Fitting a helical minibinder to a Bacillus DUF7448 protein

The site on this Bacillus DUF7448 domain-containing protein mixes acidic side chains with aromatic rings and exposed backbone. A binder must cover the rings while giving the polar groups partners to replace the water it displaces.

Target sequence: MDYVAFDVLLGKVLTEIKQDIPDELTFYTSDGSVYKMYHEQDCCESVGIEEIIGELDDLIGSPITMAEEVSQDGPDNDWGSSTWTFYKLATIKGYVTLRWLGESNGYYSESVSFVQVEGEVEEDNKYWILEYHRYGYEYQYEADSKEEALRVGCMREDDGEISMHRLLDPDGNVVMDKQALSHHYVHVWEG

Starting design, a 65-residue minibinder with two helices: SLERRLEKHKAKLAEIQQFHGFIQARKKATSSQLSKIMYQRKLEGQAKQIKEVKIIIAQLEALLQ

The predicted pose of the binder on its target:
């Protein structure tokens, strides 16, 4: 995934907006490019869409005529700090404003990421899938072998970076649940 | 080594539990329906991770007894 300026969308025709509100939006374009708007969890912050003004469907099928991003200090609170990030999008059909709220104790990122997704996520190869949690979010690591998945997973768990959840084989079968993964980390993995 | 690993995971558990408390407070304070959904999703993911870390801690404690 590559970070890109939000105005890359100018002139593009969106064919679909996949919505995982309030955490994520994925923008599919007629030229085959794909973009994701989300927050990369750092640790102990909360970042998500707080408000949508307008209709996302108005952005589909016509060229984007406005794509602007503005950040500013968010509301004061006794807990820590906050940031508002506004995205404005338009076509001839209408205007949409997305307002993101990021919150933390002042030490973690409150920003929103906009990235171009690599188009070759699913090749003709199948992978072992290590599912894990990091600061309350679930992620996947694609490995070429069971041994690689376990080596990487145990190393990252020992560093305190992740908490392993399940290991799936290339056919999607659960091979190890949390109990099996934890047993391997505690009793088998040698560091 | 096992003692070091245990203390590291205990520290991680404390960190996640503190974050969970912060998100609970934010969910209670907000009037935004989208924010409530976001906070609830975070609370659920944090609860799952807390259980996972507790499993590791329990196994390490059993080895050290």
């Amino acid at each position: 995934m590559d970070y890109v300026a939000f105005d890359v969308l100018l002139g593009k025709v969106l064919t679909e907006i996949k919505q995982d509100i309030p955490d994520e939006l994925t923008f599919y374009t007629s030229d085959g490019s794909v973009y994701k708007m989300y927050h990369e969890q750092d640790c102990c912050e909360s970042v998500g869409i707080e408000e949508i003004i307008g209709e996302l469907d108005d952005l589909i099928g016509s060229p984007i005529t406005m794509a602007e991003e503005v950040s500013q200090d968010g509301p004061d609170n006794d807990w820590g700090s906050s940031t508002w990030t506004f995205y404005k999008l338009a076509t001839i059909k209408g205007y949409v404003t997305l307002r993101w709220l990021g919150e933390s104790n002042g030490y973690y990122s409150e920003s929103v990421s906009f990235v171009q997704v690599e188009g070759e996520v699913e090749e003709d190869n199948k992978y072992w899938i290590l599912e894990y949690h990091r600061y309350g979010y679930e992620y996947q690591y694609e490995a070429d072998s069971k041994e690689e998945a376990l080596r990487v997973g145990c190393m990252r768990e020992d560093d305190g970076e992740i908490s392993m959840h399940r290991l799936l084989d290339p056919d999607g079968n659960v091979v190890m649940d949390k109990q099996a993964l934890s047993h391997h980390y505690v009793h088998v993995w040698e560091g | 080594s096992l003692e070091r690993r245990l203390e590291k995971h205990k520290a991680k558990l404390a960190e996640i539990q503190q974050f969970h408390g912060f998100i609970q407070a934010r969910k209670k304070a907000t009037s935004s329906q989208l924010s409530k959904i976001m906070y609830q999703r975070k609370l659920e993911g944090q609860a799952k991770q807390i259980k996972e870390v507790k499993i590791i801690i329990a196994q390490l404690e059993a080895l050290l007894q």

Nothing here is measured: the structures are computed, and each effect is judged from the predicted interface. Swaps always refer to binder residues, and each candidate is compared with the working design, the best so far.

The first candidate is Q49->N. Q49, on helix 2, lies against target H133 and S163 and hydrogen-bonds to S163 and the backbone of Y135 and G136. Predicted affinity falls, and the starting design stays. The model cannot place this binder with confidence, so any reason is tentative, but asparagine may be too short to reach those partners.

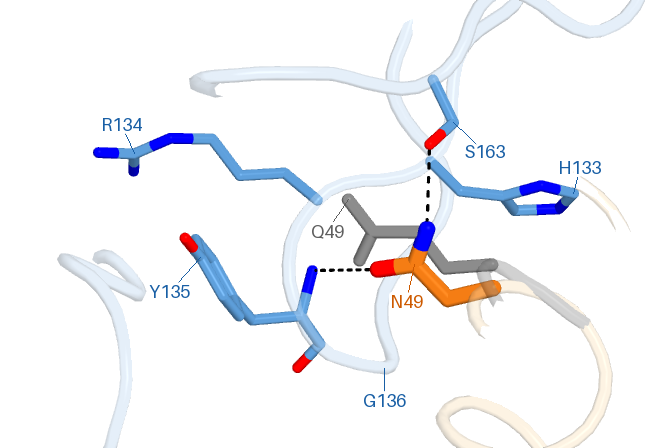
Q49->N near target H133, Y135, G136 and S163, with the old side chain gray, the new one orange and target residues blue. These views use one predicted model apiece and draw its polar contacts as dashes; the discussion ignores those that don't recur across predictions.

I56->V trims a helix 2 residue that touches target E157, S182 and Y185. The swap is expected to enhance affinity and enters the working design. Valine keeps only Y185, while binder Q59 gains a hydrogen bond to target Q179. A smaller group may let the helix settle more comfortably.

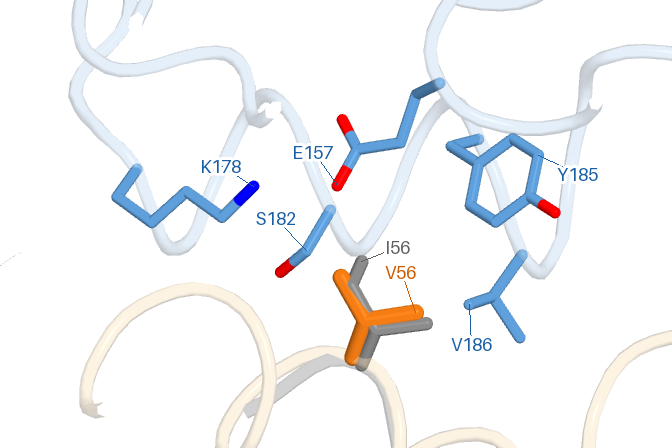
I56->V beside target E157, S182 and Y185.

V56->K puts a charge at that same contact with target Y185. Computed binding goes down, so valine stays. Lysine forms a salt bridge with target E157 and a hydrogen bond to S182, but binder H9 loses its packing against E157 and Y185. The long side chain probably intrudes on its neighbor.

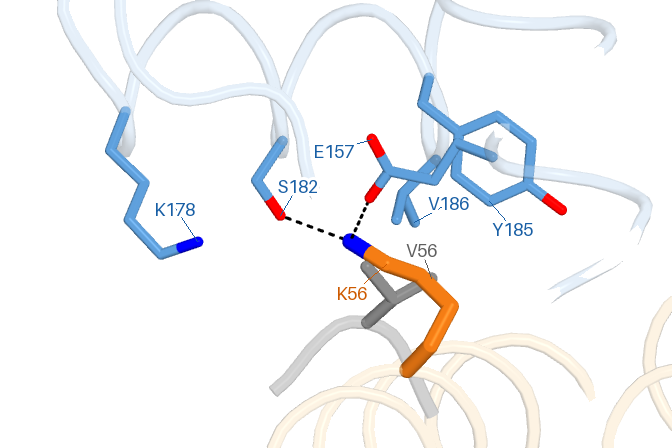
V56->K beside target E157, S182 and Y185.

Next comes R26->Y + K48->R + E52->Q. R26, on helix 1, pairs with target E103. On helix 2, K48 rests on target H133, and E52 hydrogen-bonds to H133 and H165. The calculation disfavors the set, and it is dropped. Tyrosine reaches target W79 and arginine pairs with E138, but the E103 salt bridge and the H165 hydrogen bond disappear. Either loss could matter.

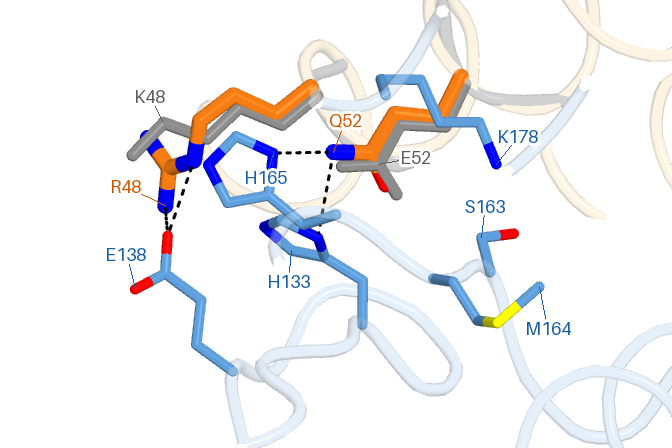
E52->Q and K48->R near target H133, E138, H165 and K178.

K42->L + K48->E replaces two helix 2 lysines. K42 hydrogen-bonds to target Q41 and the E45 backbone and lies on S46 and Y137, while K48 touches H133. Predicted affinity rises, and both swaps carry forward. Leucine covers target G136 and Y137, glutamate only grazes H133, and binder F19 gains target Y135. Nonpolar packing on the tyrosines is a plausible cause, though neither swap is tested alone.

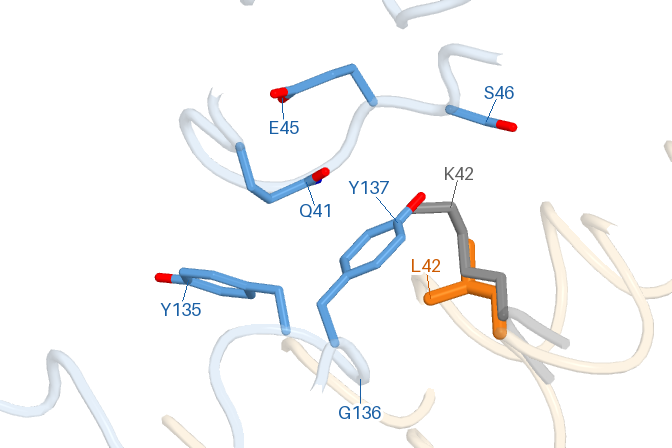
K42->L near target Q41, S46, G136 and Y137.

In E15->Q + L34->V + L60->I, the original residues touch target Y135, the patch around I21 and I49, and V186, respectively. The combination is predicted to be neutral and is not kept. Glutamine eases off Y135, valine shifts toward target P22 and L101 while keeping I49, and isoleucine still meets V186. The changes may be mild, or may cancel.

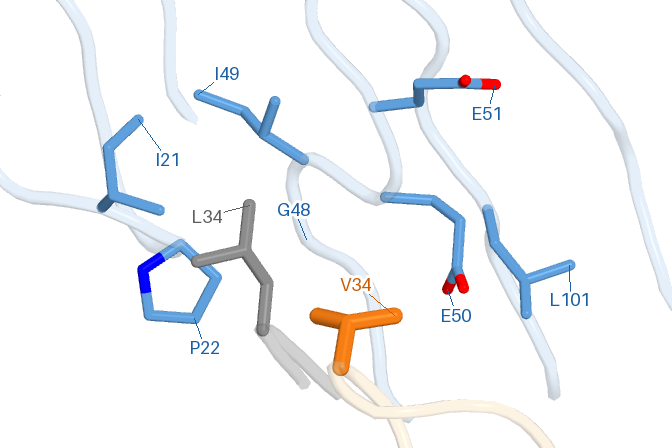
L34->V among target I21, P22, I49, E50 and L101.

Y39->F + V53->F alters two helix 2 residues: Y39 hydrogen-bonds to target E103, and V53 skims S163. Computed binding is about level, leaving the working design as it is. Removing the hydroxyl ends the E103 bond, while F53 packs against S163, perhaps in compensation.

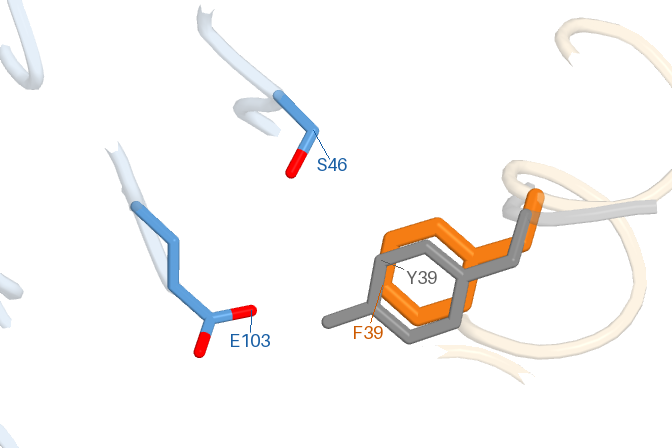
Y39->F near target S46 and E103.

M38->E + V53->I + L60->F spans helix 2. M38 lies on target P22, V47 and G48, V53 skims S163, and L60 touches V186. The calculation favors this candidate, which becomes the working design. Glutamate hydrogen-bonds to target Y137 despite the like charge of nearby D23, I53 stays marginal, and phenylalanine covers both Y185 and V186. The new bond and the wider aromatic contact could each contribute.

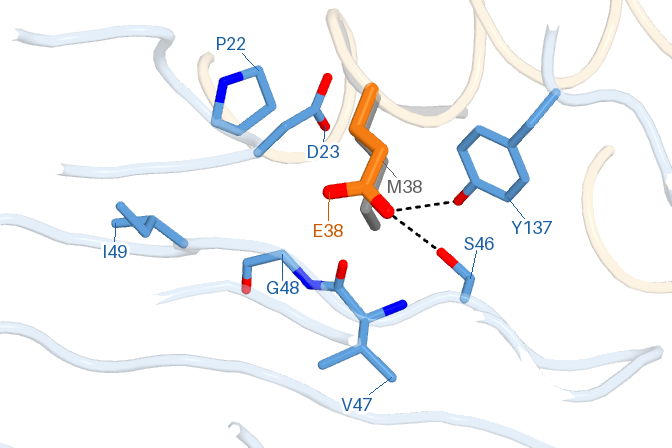
M38->E near target P22, D23, V47 and Y137.

Q49->Y places a ring where glutamine bonds to the backbone of target Y135 and G136. Predicted affinity falls sharply, and Q49 stays. Tyrosine lies along target H133, R134, Y135 and S163 without those bonds, and binder E15 and F19 lose Y135. With both asparagine and tyrosine disfavored, the position seems to need an amide at glutamine's reach.

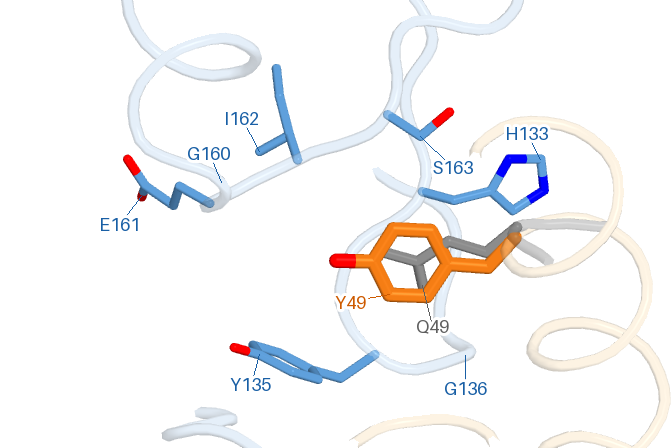
Q49->Y near target H133, Y135, G136 and S163.

I53->Q makes polar a residue that only brushes target S163. The swap is expected to reduce affinity and is set aside. Glutamine grazes target E157 and S163, and binder E15 loses target Y135. These contacts do little to explain the result.

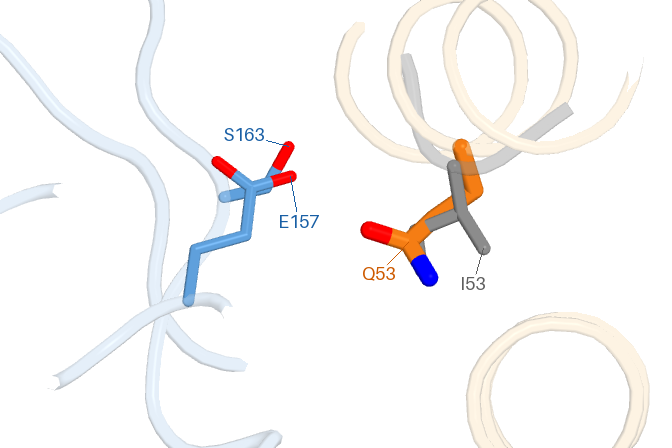
I53->Q near target E157 and S163.

H9->Y enlarges a helix 1 residue that sits against target E157 and Y185 and hydrogen-bonds to the latter. It is predicted to be strongly deleterious, so histidine remains. Tyrosine finds no stable partner, binder K12 loses its bond to target G160, and binder F19 leaves Y135. The larger ring apparently fits poorly and unsettles the helix.

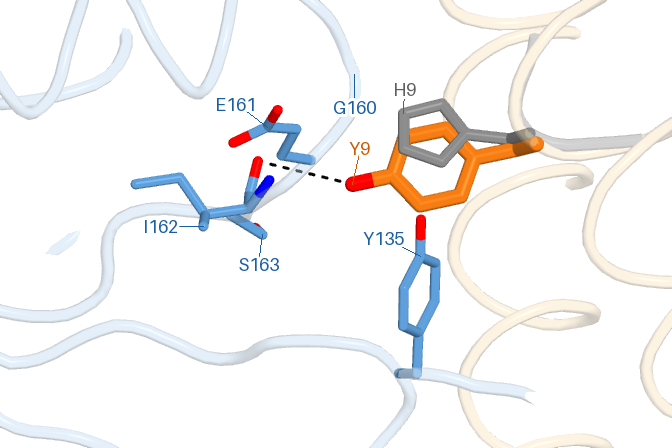
H9->Y, with the old binder laid onto the new pose, showing target Y135, G160, E161 and S163.

S32->N changes the loop between the helices, where serine touches target E50 and bonds to its backbone. Computed binding goes up, and the swap is adopted. Asparagine makes the same contacts, so they offer no clear explanation; it may simply suit the loop's shape.

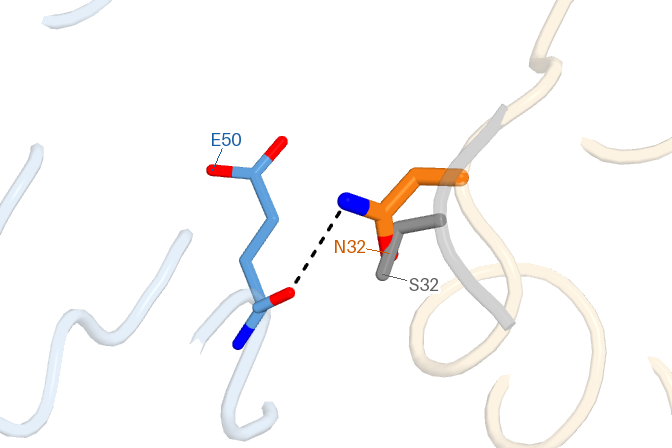
S32->N beside target E50.

In G45->I + V56->H, the helix 2 glycine is just within reach of target H133 and G136, and the valine rests on Y185. The pair is heavily disfavored by the calculation and is discarded. Isoleucine meets target Y135 and histidine bonds to E157, but the pose shifts and binder H9 loses E157. Added bulk at either position could be responsible.

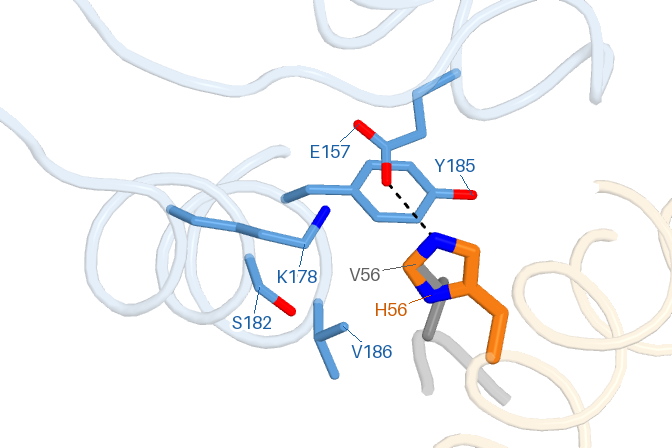
V56->H near target E157, S182 and Y185.

N32->S + E38->M + I53->L restores two starting residues and varies a third. N32 bonds to the target's E50 backbone, E38 bonds to Y137, and I53 brushes S163. Predicted affinity falls, so the working design stands. Serine keeps the backbone bond, methionine trades Y137 for packing on P22 and G48, and leucine remains peripheral. Undoing the favorable swap at 32 might alone account for this.

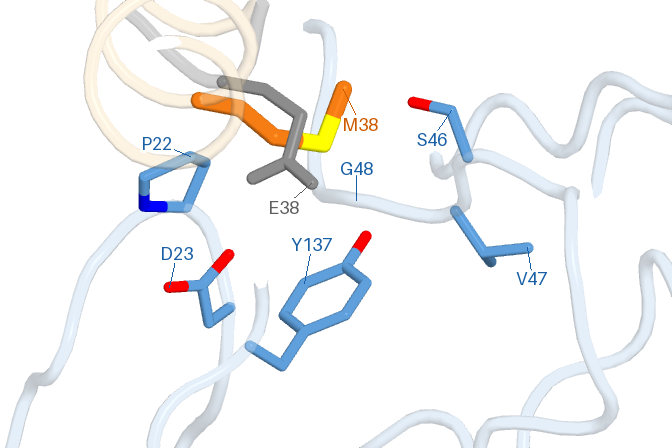
E38->M near target P22, D23, G48 and Y137.

R5->L + I37->W involves both helices. R5 forms a salt bridge with target D158 and lies on Y185, while I37 touches P22. Computed binding goes down steeply, and neither swap is kept. Leucine meets target W189 instead, and tryptophan stays on P22. Binder K8 and R41 also lose their salt bridges to target D158 and D20, suggesting that charge pairing suffers at both ends.

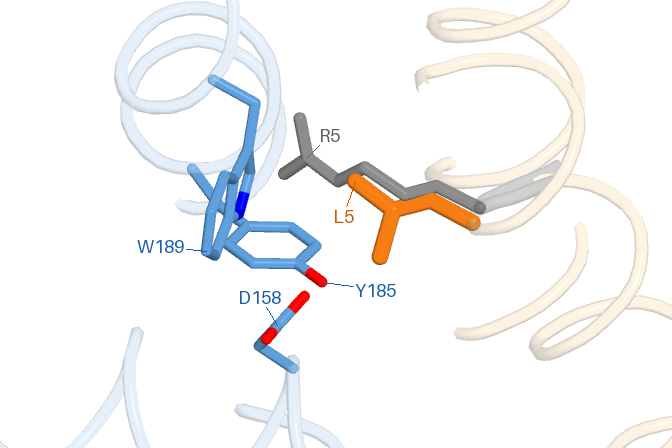
R5->L near target D158, Y185 and W189.

The next candidate is R26->K + G45->D + Q59->E. R26 lies on target W79 and pairs with E103, G45 skims H133 and G136, and Q59, on helix 2, touches S182 and V186 and bonds to H187. The set is expected to reduce affinity greatly and is not adopted. Lysine keeps E103 but loses W79, and E59 retains glutamine's contacts. Aspartate lands close to target E138, where repulsion is a likely contributor.

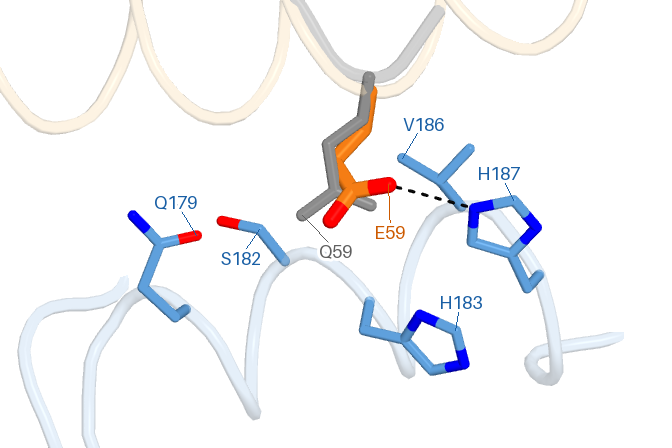
Q59->E near target S182, V186 and H187.

R5->F substitutes a ring for the arginine that engages target D158 and Y185. The swap is predicted to be deleterious, and arginine stays. Phenylalanine hardly reaches D158 and cannot pair with its charge. Like the leucine candidate, this points to a need for a basic side chain here.

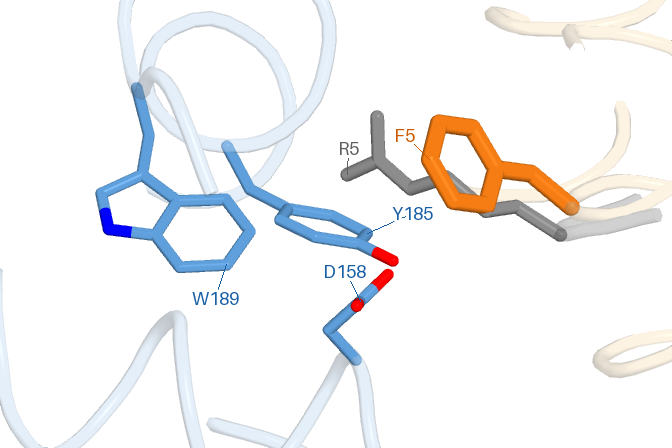
R5->F near target D158, Y185 and W189.

G45->P + Q59->F replaces the glycine near target H133 and G136 and the glutamine bonded to H187. Predicted affinity drops a long way, and the pair is left out. Proline presses on target G136 and Y137, while phenylalanine spreads over S182, H183, V186 and H187 without the hydrogen bond. Proline may distort the helix, but G45 is never changed alone, so its role remains an inference.

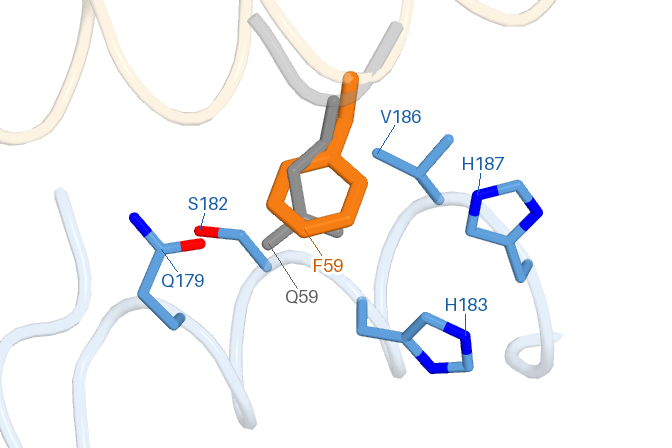
Q59->F near target S182, H183, V186 and H187.

The best design overall carries S32->N + M38->E + K42->L + K48->E + V53->I + I56->V + L60->F. Its interface is modelled with confidence, and its predicted binding is far better than that of the start.

Final design: SLERRLEKHKAKLAEIQQFHGFIQARKKATSNQLSKIEYQRLLEGQAEQIKEIKIVIAQFEALLQ

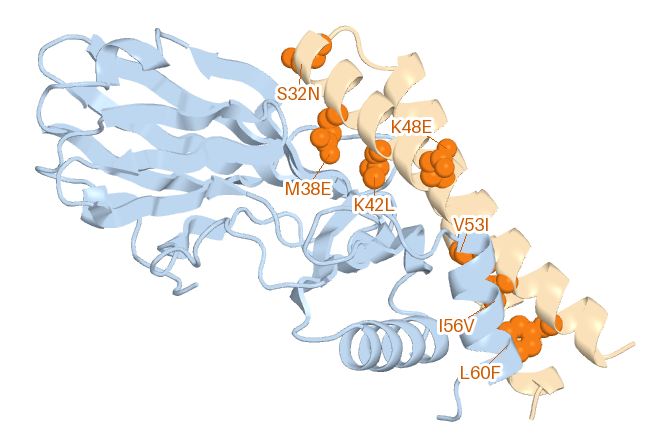
The whole final complex, with the target pale blue, the binder pale orange and side chains that differ from the start as orange spheres.

The predictions favor a binder with specific polar anchors: glutamine at 49 for the target's Y135 and G136 backbone, histidine at 9 against E157 and Y185, and arginine at 5 for D158. Binder R26, R41 and E52 add pairings with target E103, D20 and D23, and H133 and H165, though none is tested alone. Around these, the calculation prefers compact valine at 56 on target Y185 and asparagine in the loop at 32. Leucine at 42 and glutamate at 38 near target Y137, and phenylalanine at 60 over Y185 and V186, are favored as parts of combinations.

The predictions argue against tyrosine at 9 or 49, a shortened amide at 49, nonpolar residues at 5, lysine at 56, glutamine at 53 and, less certainly, anything larger than glycine at 45. On this surface, a new contact seems to be worth little when it dislodges an existing anchor.